Side-chain recognition between a nanobody and a DUF5606 protein

The target was a DUF5606 domain-containing protein from Bacteroidales.

Target sequence: MLKTILSVSGKPGLFRLVSNAKNMVIVESLTDKRRLPIYARDKVVSLGDIAMYTDEGEVPLSEVLTKIQVKENGAQASVATNSKPDVLKKYFAEILPTYDRDRVYDTDIKKLISWYNLLSAAGIAFASEEEAATPEVNEEAPVAEVAAKEEEAPQEEKPKRKPRAKKEDK

Starting nanobody, numbered sequentially along the chain: EVKLVESGGGLVQPGGSLRLSCAASGFRISSTNVGWYRQTPGKQRDLVADINIFGLADYGDSVKGRFTISRDNTKNTVYLQMNSLKPEDTAVYYCAAPRGFDLHKYYWGQGTQVTVSS

Computed backbone of the complex, before any changes:
């Protein structure tokens, strides 16, 4: 799930990856559902590939977000994102006590909390693709982009022993 | 402990080719923009090439069509293929990537010298 969630420099909020094209990528805002193109000049980070630095190595962003979710019982974060840096640092130290104080800035903590709030409000799961993944064939997520890929005949690579593969002809 | 290490620089004749490598450690190059910049003495660093997480590449005007940026996520390495080199391409070439979530602040490598002269 998080691998398709993007932050784009200069654009508020978070976006979902919709499709790739040769010279651009189409994304959809999680806030207003509008779609826009992303070009080579746009600076982008994928939330699914982000890790937070710690004294003992790196921790995936999905794991950090999950720790926040557990602490907050699935509610919005109890700290305001516009809090003073010391407050933000104290809060994050409760979440990830071993975080690397030299590489993780207070502005990173602010952004992380803002992302947690936005993702929670949008109902986006924090689990990695592997934890949430089942075969994506016809396994539609509630979001429409999977339905668009499954619009007609399912792609089958080899014959299965089932006889009723053609119920979608009508 | 983020580290970017450039290699592949050297002396080459005009019209020649070089391939620069940037080996990254401490982060995944697939998670952010990674780019090449160059600097001549007394001047600011100029964008040479940048590749975003989708593999879309942006180039400085003076190198379009001659240079190609690419990456190998399994080796965590970004490359710059430099063809049709000109004396004007002589510079120190730096690999750079954003720090954490801040897309405006960068980690920088130590640089590798490229010299194009007859």
């Amino acid at each position: 799930m998080l691998k398709t969630i993007l932050s784009v420099s200069g654009k508020p909020g978070l976006f979902r990856l919709v499709s790739n094209a040769k010279n651009m990528v189409i994304v959809e805002s999680l806030t207003d559902k509008r779609r826009l193109p992303i070009y080579a000049r746009d600076k982008v980070v994928s939330l699914g590939d982000i890790a937070m630095y710690t004294d003992e190595g790196e921790v995936p962003l999905s794991e950090v977000l999950t720790k926040i979710q557990v602490k907050e019982n699935g509610a919005q974060a109890s700290v305001a994102t516009n809090s003073k840096p010391d407050v933000l640092k104290k809060y994050f130290a409760e979440i990830l006590p071993t975080y690397d104080r030299d590489r993780v800035y207070d502005t990173d903590i602010k952004k992380l909390i803002s992302w947690y709030n936005l993702l929670s409000a949008a109902g986006i799961a924090f689990a990695s693709e592997e934890e949430a993944a089942t075969p994506e064939v016809n396994e539609e997520a509630p979001v429409a982009e999977v339905a668009a890929k499954e619009e007609e005949a399912p792609q089958e690579e080899k014959p299965k022993r089932k006889p009723r593969a053609k119920k979608e002809d009508k | 402990e983020v580290k970017l290490v450039e290699s592949g620089g050297g002396l080459v004749q005009p019209g020649g080719s070089l391939r620069l490598s940037c080996a990254a450690s401490g982060f995944r190059i697939s998670s952010t923009n990674v780019g090449w910049y160059r600097q001549t003495p007394g001047k600011q660093r100029d964008l040479v090439a940048d590749i975003n997480i989708f593999g879309l590449a942006d180039y400085g005007d003076s190198v379009k069509g001659r240079f190609t940026i690419s990456r190998d996520n399994t080796k965590n390495t970004v490359y710059l293929q430099m063809n049709s080199l000109k004396p004007e391409d002589t510079a120190v070439y730096y690999c750079a990537a954003p720090r954490g979530f801040d897309l405006h602040k960068y980690y920088w490598g130590q640089g590798t010298q490229v010299t194009v002269s007859s």

Nothing was measured experimentally; all structures and binding effects were computational predictions.

Design 1. Three substitutions were made in the starting binder, the first working design: Asn33 to Tyr, Phe101 to Asn and Tyr106 to Glu. Asn33 in CDR1 had touched target Lys43 and hydrogen-bonded to the backbone of target Val44. In CDR3, Phe101 had lain among target Ile50, Met52, Asp108, Lys111, Leu112 and Trp115, while Tyr106 had hydrogen-bonded to target Lys43. The variant was predicted to bind far more loosely and was dropped. It could not be placed reliably. A small amide probably suited the largely hydrophobic site of Phe101 poorly, although any of the three changes could have contributed.

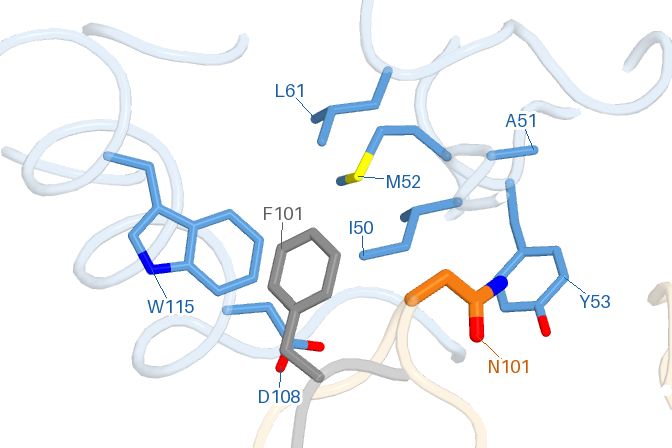
Phe101 to Asn, overlaid on the earlier pose, with the old side chain gray, the new one orange and target residues including Ile50, Met52 and Trp115 blue. Only one of the repeated predictions is pictured each time, with dashes for its possible hydrogen bonds; the text follows the consensus of the predictions, so the two can differ.

Design 2. Binder Asn33 was changed to Thr, Arg99 to Trp and Asp102 to Tyr. Asn33 had contacted target Lys43 and Val44, Arg99 had rested on target Tyr105, and Asp102 had lacked a steady partner. The set was computed to be unfavorable for binding and was not kept. In a shifted pose, Thr33 still bonded to the target Val44 backbone, while Trp99 lay against target Tyr53 and Glu58. These contacts did not identify a single cause.

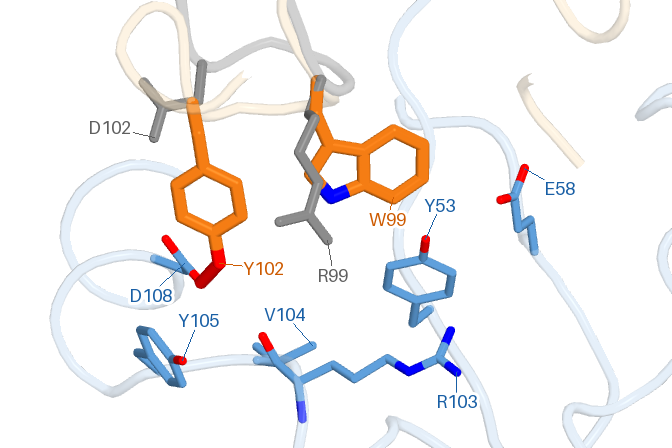
Arg99 to Trp and Asp102 to Tyr, overlaid on the new pose, with target Tyr53, Glu58 and Tyr105.

Design 3. The binder substitutions were Ala57 to Met, Phe101 to Met and His104 to Asp. Ala57 had grazed target Ala40, Phe101 had occupied the site around target Met52 and Trp115, and His104 had hydrogen-bonded to target Ser9. The modelled variant engaged the target more strongly and became the working design. The pose shifted, with Met101 keeping all the ring's partners and its backbone hydrogen bond to target Lys111. Met57 and Asp104 made only glancing contacts, and binder Tyr106 gained packing against target Lys43. Flexible methionine may have fitted the hydrophobic site more easily, but no substitution could be credited alone.

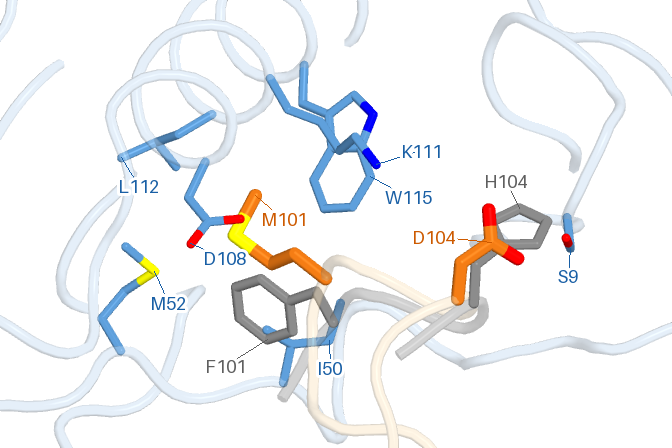
Phe101 to Met and His104 to Asp, overlaid on the new pose, with target Ser9, Ile50, Met52 and Trp115.

Design 4. Binder Asn33, which had touched target Lys43 and bonded to the target Val44 backbone, was changed to Tyr alone. Predicted affinity was greatly reduced, and Asn33 stayed. The binder moved, leaving Tyr33 only brushing those residues. The ring was probably too large to reproduce a close hydrogen bond to the main chain.

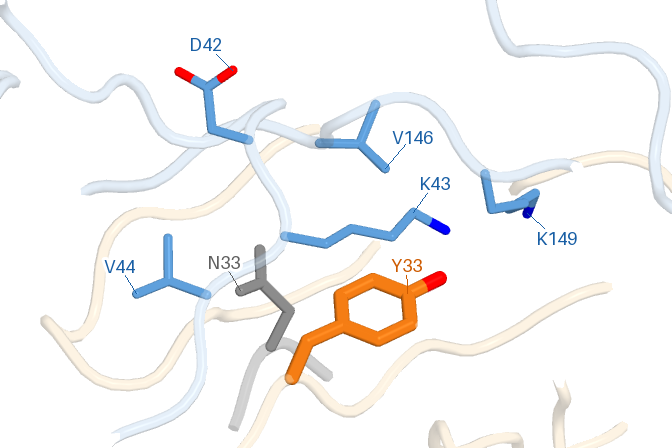
Asn33 to Tyr, with target Asp42, Lys43 and Val44.

Design 5. Binder Ser30 was changed to Gly, Val34 to Met and Asp58 to Asn. Only Asp58, in CDR2, had made steady contacts, with target Ala40 and Arg41. The prediction was looser binding, so the working design stood. Asn58 kept both partners in an altered pose. Losing a negative charge beside the arginine or enlarging residue 34 might have mattered, but the contacts left this open.

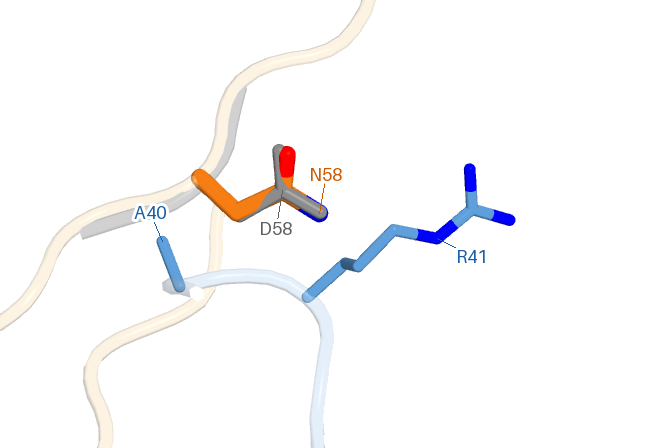
Asp58 to Asn, overlaid on the new pose, with target Ala40 and Arg41.

Design 6. Binder Phe54 in CDR2 was changed to His. Its ring had covered a hydrophobic patch formed by target Leu6, Leu17, Val25 and Val44. The substitution was predicted to be unfavorable and was set aside. The pose shifted, and His54 retained only target Val25. The patch apparently called for a larger, less polar ring than imidazole.

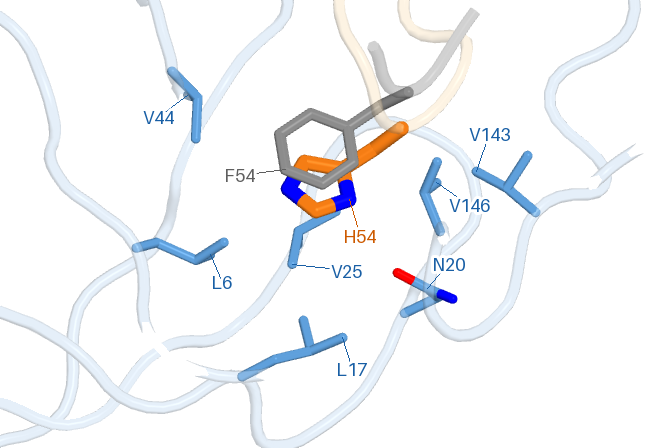
Phe54 to His, with target Leu6, Leu17, Val25 and Val44.

Design 7. Binder Phe54, on the same four aliphatic residues, was changed to Val. In the model, this variant engaged the target far less strongly than the working design and was discarded. Val54 reached only target Val25, probably being too short to span the patch. The shifted binder gained hydrogen bonds to target Asp49, Asp42 and Tyr39, but lost one to target Tyr105 along with the packing of its Ile53 on target Val45. The new polar contacts did not appear to compensate.

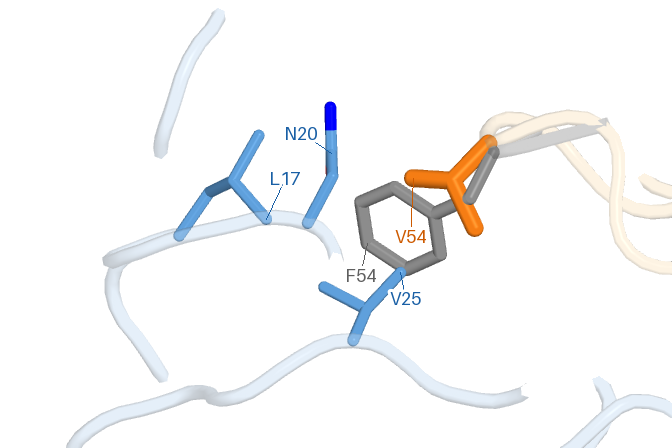
Phe54 to Val, overlaid on the new pose, with target Leu17, Asn20 and Val25.

Design 8. Binder Asn52 in CDR2, which had only skimmed target Tyr39, Ala40 and Asp42, was changed to Leu. Computed affinity fell sharply, and Asn52 was retained. No dependable pose emerged, and the light original contacts did not explain so large a loss. The asparagine may have shaped the loop carrying binder Phe54, or occupied a space unsuited to a nonpolar branch.

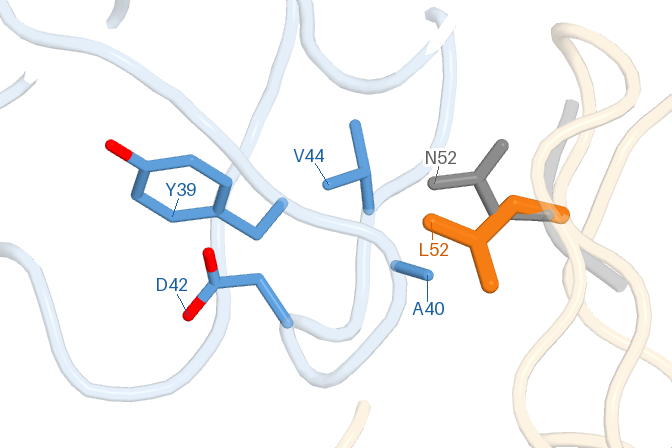
Asn52 to Leu, with target Tyr39, Ala40 and Asp42.

Design 9. Binder Leu103 in CDR3 was changed to Ile. The leucine had nestled against target Val8, Ser9, Lys43, Val44 and Val45. The variant was expected to bind more loosely than the working design and was not adopted. Ile103 lost target Val44, and as the pose moved, binder Ile53 lost target Val45 and binder Arg99 its hydrogen bond to target Tyr105. Since the two side chains are isomers, branching nearer the backbone was the likely difficulty.

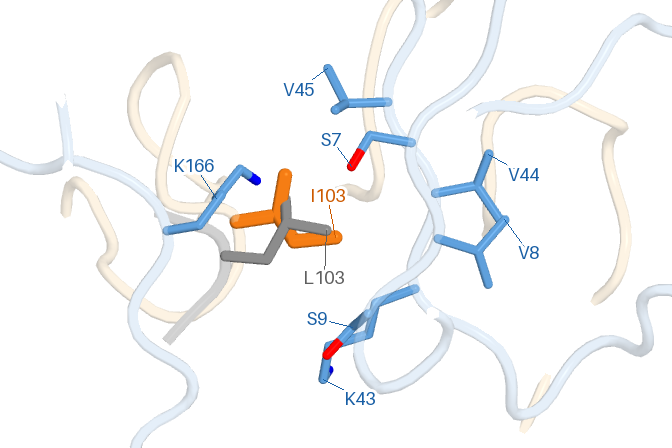
Leu103 to Ile, with target Val8, Ser9, Lys43, Val44 and Val45.

Design 10. The binder received Ile53 to Leu, Phe54 to Leu and Tyr107 to Phe. Ile53 had lain along target Val44, Val45 and Ser46, Phe54 had covered the aliphatic patch, and Tyr107 had hydrogen-bonded to target Tyr53. The combination was predicted to be highly unfavorable and was dropped. Its pose was uncertain. Reshaping two adjacent hydrophobic residues and removing a bonding hydroxyl could each have contributed.

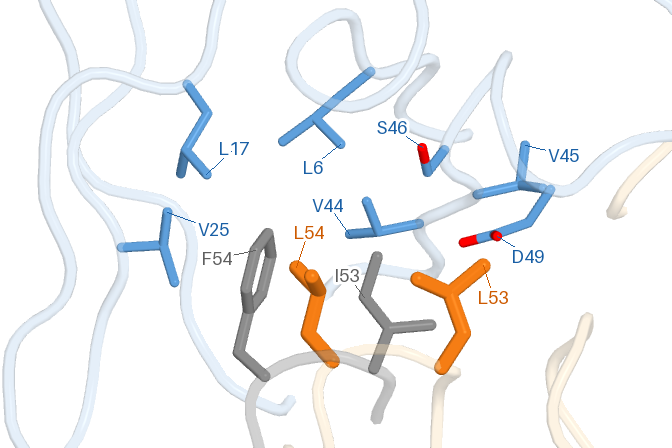
Ile53 to Leu and Phe54 to Leu, with target Leu6, Leu17, Val25, Val44 and Val45.

Design 11. Binder Phe54 was changed to Met, Leu56 to Ile and Tyr106 to Pro. Phe54 had sat on its patch, Leu56 on target Asn23, Met24, Tyr39 and Ala40, and Tyr106 on target Lys43. The variant was computed to engage the target much less strongly, leaving the working design in place. No reliable contacts could be assigned. Proline could not supply tyrosine's side-chain hydrogen bond and may have distorted CDR3, but its effect was inseparable from the CDR2 changes.

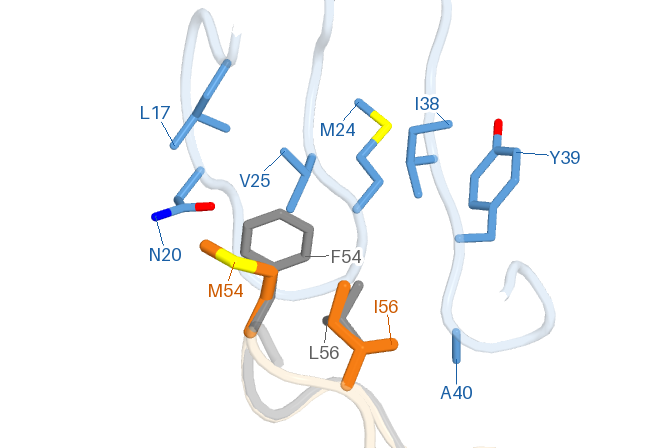
Phe54 to Met and Leu56 to Ile, overlaid on the earlier pose, with target Leu17, Met24, Val25 and Tyr39.

Design 12. The binder substitutions were Arg28 to Tyr, Phe54 to Gln and Tyr106 to Gln. Arg28 had made no steady contact, whereas the two rings had met the aliphatic patch and target Lys43, respectively. Predicted affinity dropped steeply, and none was kept. The model settled on no trustworthy pose. Exchanging two packing rings for polar amides was a plausible cause.

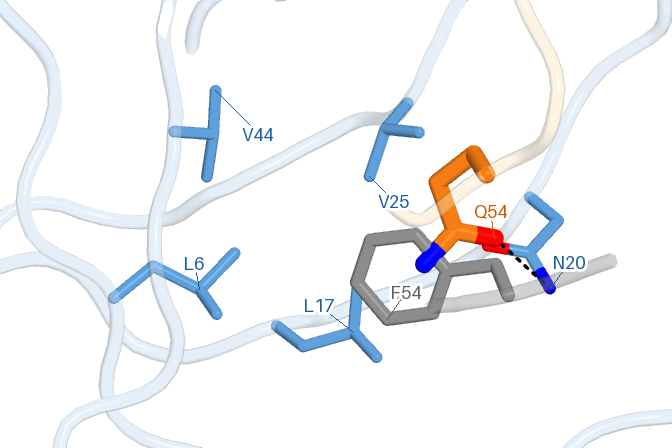
Phe54 to Gln, with target Leu6, Leu17, Val25 and Val44.

Design 13. Binder Ser30 was changed to Gly, Asp58 to Asn and Lys105 to Tyr. Ser30 had lacked a steady partner, Asp58 had touched target Ala40 and Arg41, and Lys105 had leaned on the target's Tyr105. Binding was predicted to be about level with the working design, which was retained. In a shifted pose, Asn58 kept its partners and the new tyrosine made no lasting contact. The two substitutions shared with design 5 thus seemed tolerable, pointing to Val34 to Met in that earlier loss, unless the tyrosine had offset a cost here.

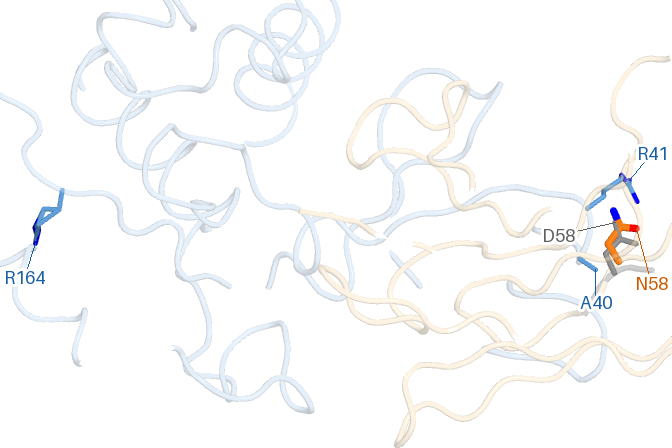
Asp58 to Asn, with target Ala40 and Arg41.

Design 14. Binder Gly100 in CDR3, which had scarcely reached target Val45, was changed to Lys. The substitution was predicted to be strongly favorable and entered the working design. Lys100 lay against target Val45 and Ile50 and hydrogen-bonded to the backbone of target Asp49. As the pose adjusted, binder Arg99 traded its hydrogen bond to target Tyr105 for a salt bridge with target Asp108, and binder Met101 lost target Leu112. Lysine probably served twice, its methylene groups covering nonpolar surface and its amine suiting a backbone carbonyl.

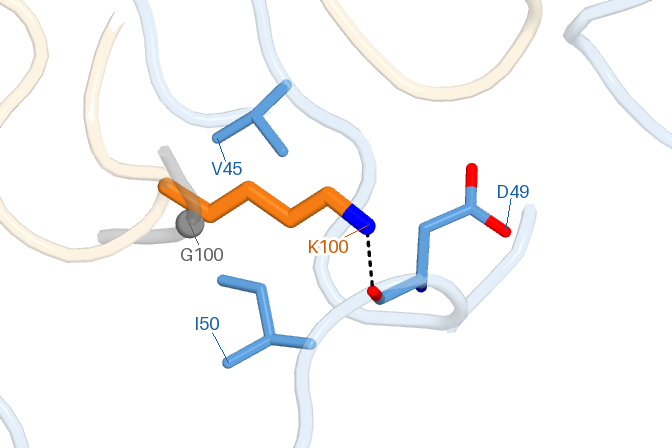
Gly100 to Lys, with target Val45, Asp49 and Ile50.

Design 15. Binder Ile53, now resting on target Val44 and Val45, was changed to Asn. The modelled variant engaged the target less strongly than the new working design and was set aside. The pose moved, and Asn53 only grazed the two valines and target Ser46. An amide was presumably a poor replacement for hydrocarbon on this surface.

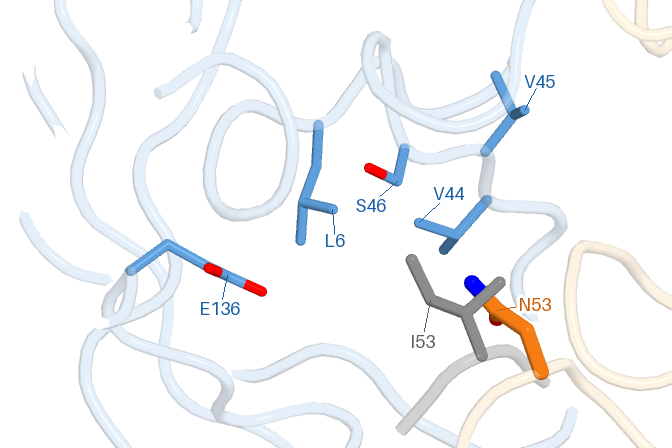
Ile53 to Asn, with target Val44, Val45 and Ser46.

Design 16. The binder received Phe54 to Leu, Arg99 to Glu and Lys100 to Thr. Phe54 had covered its patch, Arg99 had met target Tyr105 and Asp108, and Lys100 had contacted target Val45, Asp49 and Ile50. Computed affinity was much reduced, and the working design stood. In the new pose, Leu54 touched target Val25 and Ile38, Thr100 kept only target Val45, and Glu99 merely brushed target Arg164 and Ala165. Shorter side chains and a charge reversal that removed the salt bridge probably shared the cost.

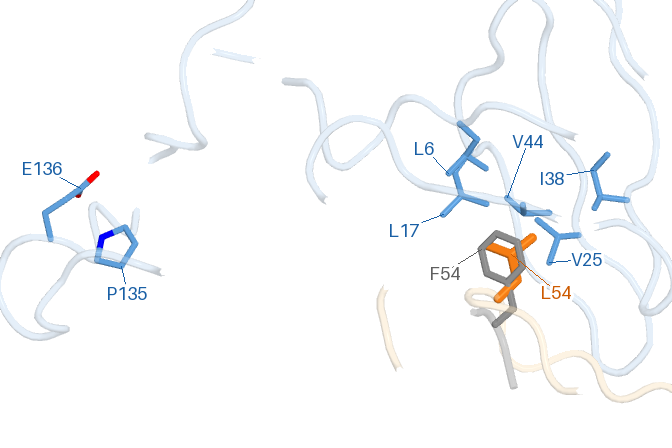
Phe54 to Leu, with target Leu6, Leu17, Val25, Ile38 and Val44.

Design 17. Binder Asn33 was changed to Thr, Phe54 to Ala and Leu56 to Ile. These had contacted, in turn, target Lys43 and Val44, the aliphatic patch, and the surface around target Met24 and Tyr39. Far looser binding was predicted, and the variant was discarded. It had no well-defined pose. Removing the ring was a likely contributor, given designs 6 and 7, although the other changes may have added to the loss.

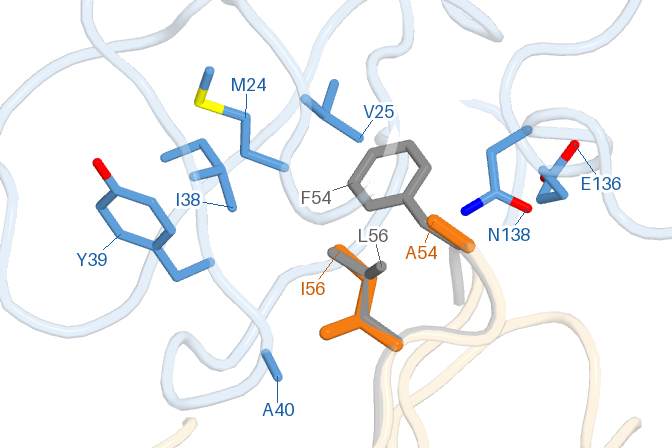
Phe54 to Ala and Leu56 to Ile, overlaid on the earlier pose, with target Met24, Val25, Ile38 and Tyr39.

Design 18. Binder Lys100 was changed to Gly, Asp104 to Asn and Lys105 to Glu. Lys100 had contacted target Val45, Asp49 and Ile50. Asp104 by now had a hydrogen bond to target Ser9 and a salt bridge with target Lys43, while Lys105 had no steady partner. The set was computed to be very unfavorable and was not kept. Gly100 only skimmed target Val45 and Ile50, Asn104 kept the hydrogen bond without the salt bridge, and Glu105 touched target Tyr105. The shifted binder gained packing on target Val8 and Leu112, but its Leu103 lost a backbone bond to target Lys43. Design 14 suggested that losing Lys100 mattered, perhaps compounded by the missing ion pair.

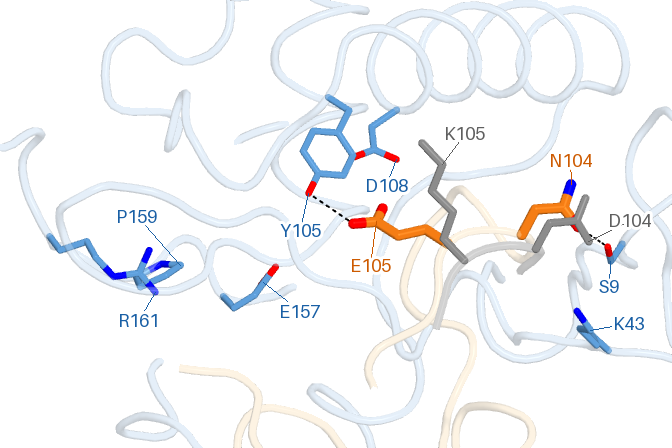
Asp104 to Asn and Lys105 to Glu, with target Ser9, Lys43 and Tyr105.

The best overall was design 14, predicted to bind far more strongly than the start, with a confidently modelled interface. It carried Ala57 to Met, Gly100 to Lys, Phe101 to Met and His104 to Asp.

Final sequence: EVKLVESGGGLVQPGGSLRLSCAASGFRISSTNVGWYRQTPGKQRDLVADINIFGLMDYGDSVKGRFTISRDNTKNTVYLQMNSLKPEDTAVYYCAAPRKMDLDKYYWGQGTQVTVSS

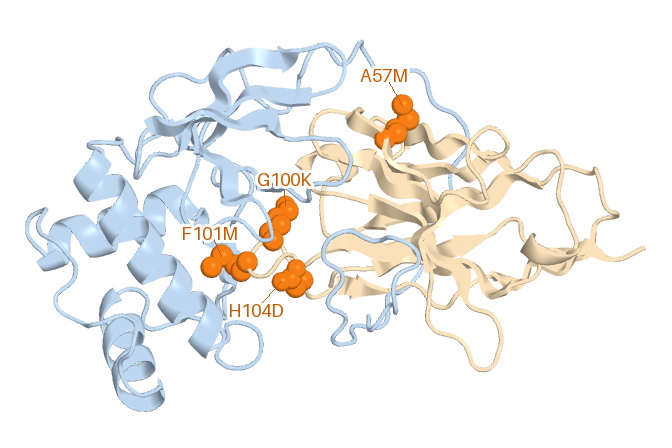
The final complex, with the target pale blue, the binder pale orange and side chains that differ from the start as orange spheres.

The predictions favored a binder that gripped the target's Lys43 to Val45 segment and covered the hydrophobic surfaces nearby. In CDR1 and CDR2, this meant a compact Asn33 bonding to the target backbone, a nonpolar Ile53 on the two valines, and the full Phe54 ring across target Leu6, Leu17, Val25 and Val44. Binder Asn52 was preferred to leucine despite its sparse contacts. Binder Leu56 and Tyr106 also lined the interface but were never varied alone.

In CDR3, the clearest predicted gain came from a long side chain with a polar tip, Lys100, reaching target Val45, Ile50 and the Asp49 backbone. Leucine was preferred to its isomer at binder position 103. With support only from combined substitutions, the models also favored a hydrophobic residue at 101 and complementary charges, with binder Arg99 facing target Asp108 and binder Asp104 facing target Lys43. They disfavored a bulky ring at binder position 33, a polar residue at 53, smaller or more polar residues at 54, and the absence of a side chain at 100.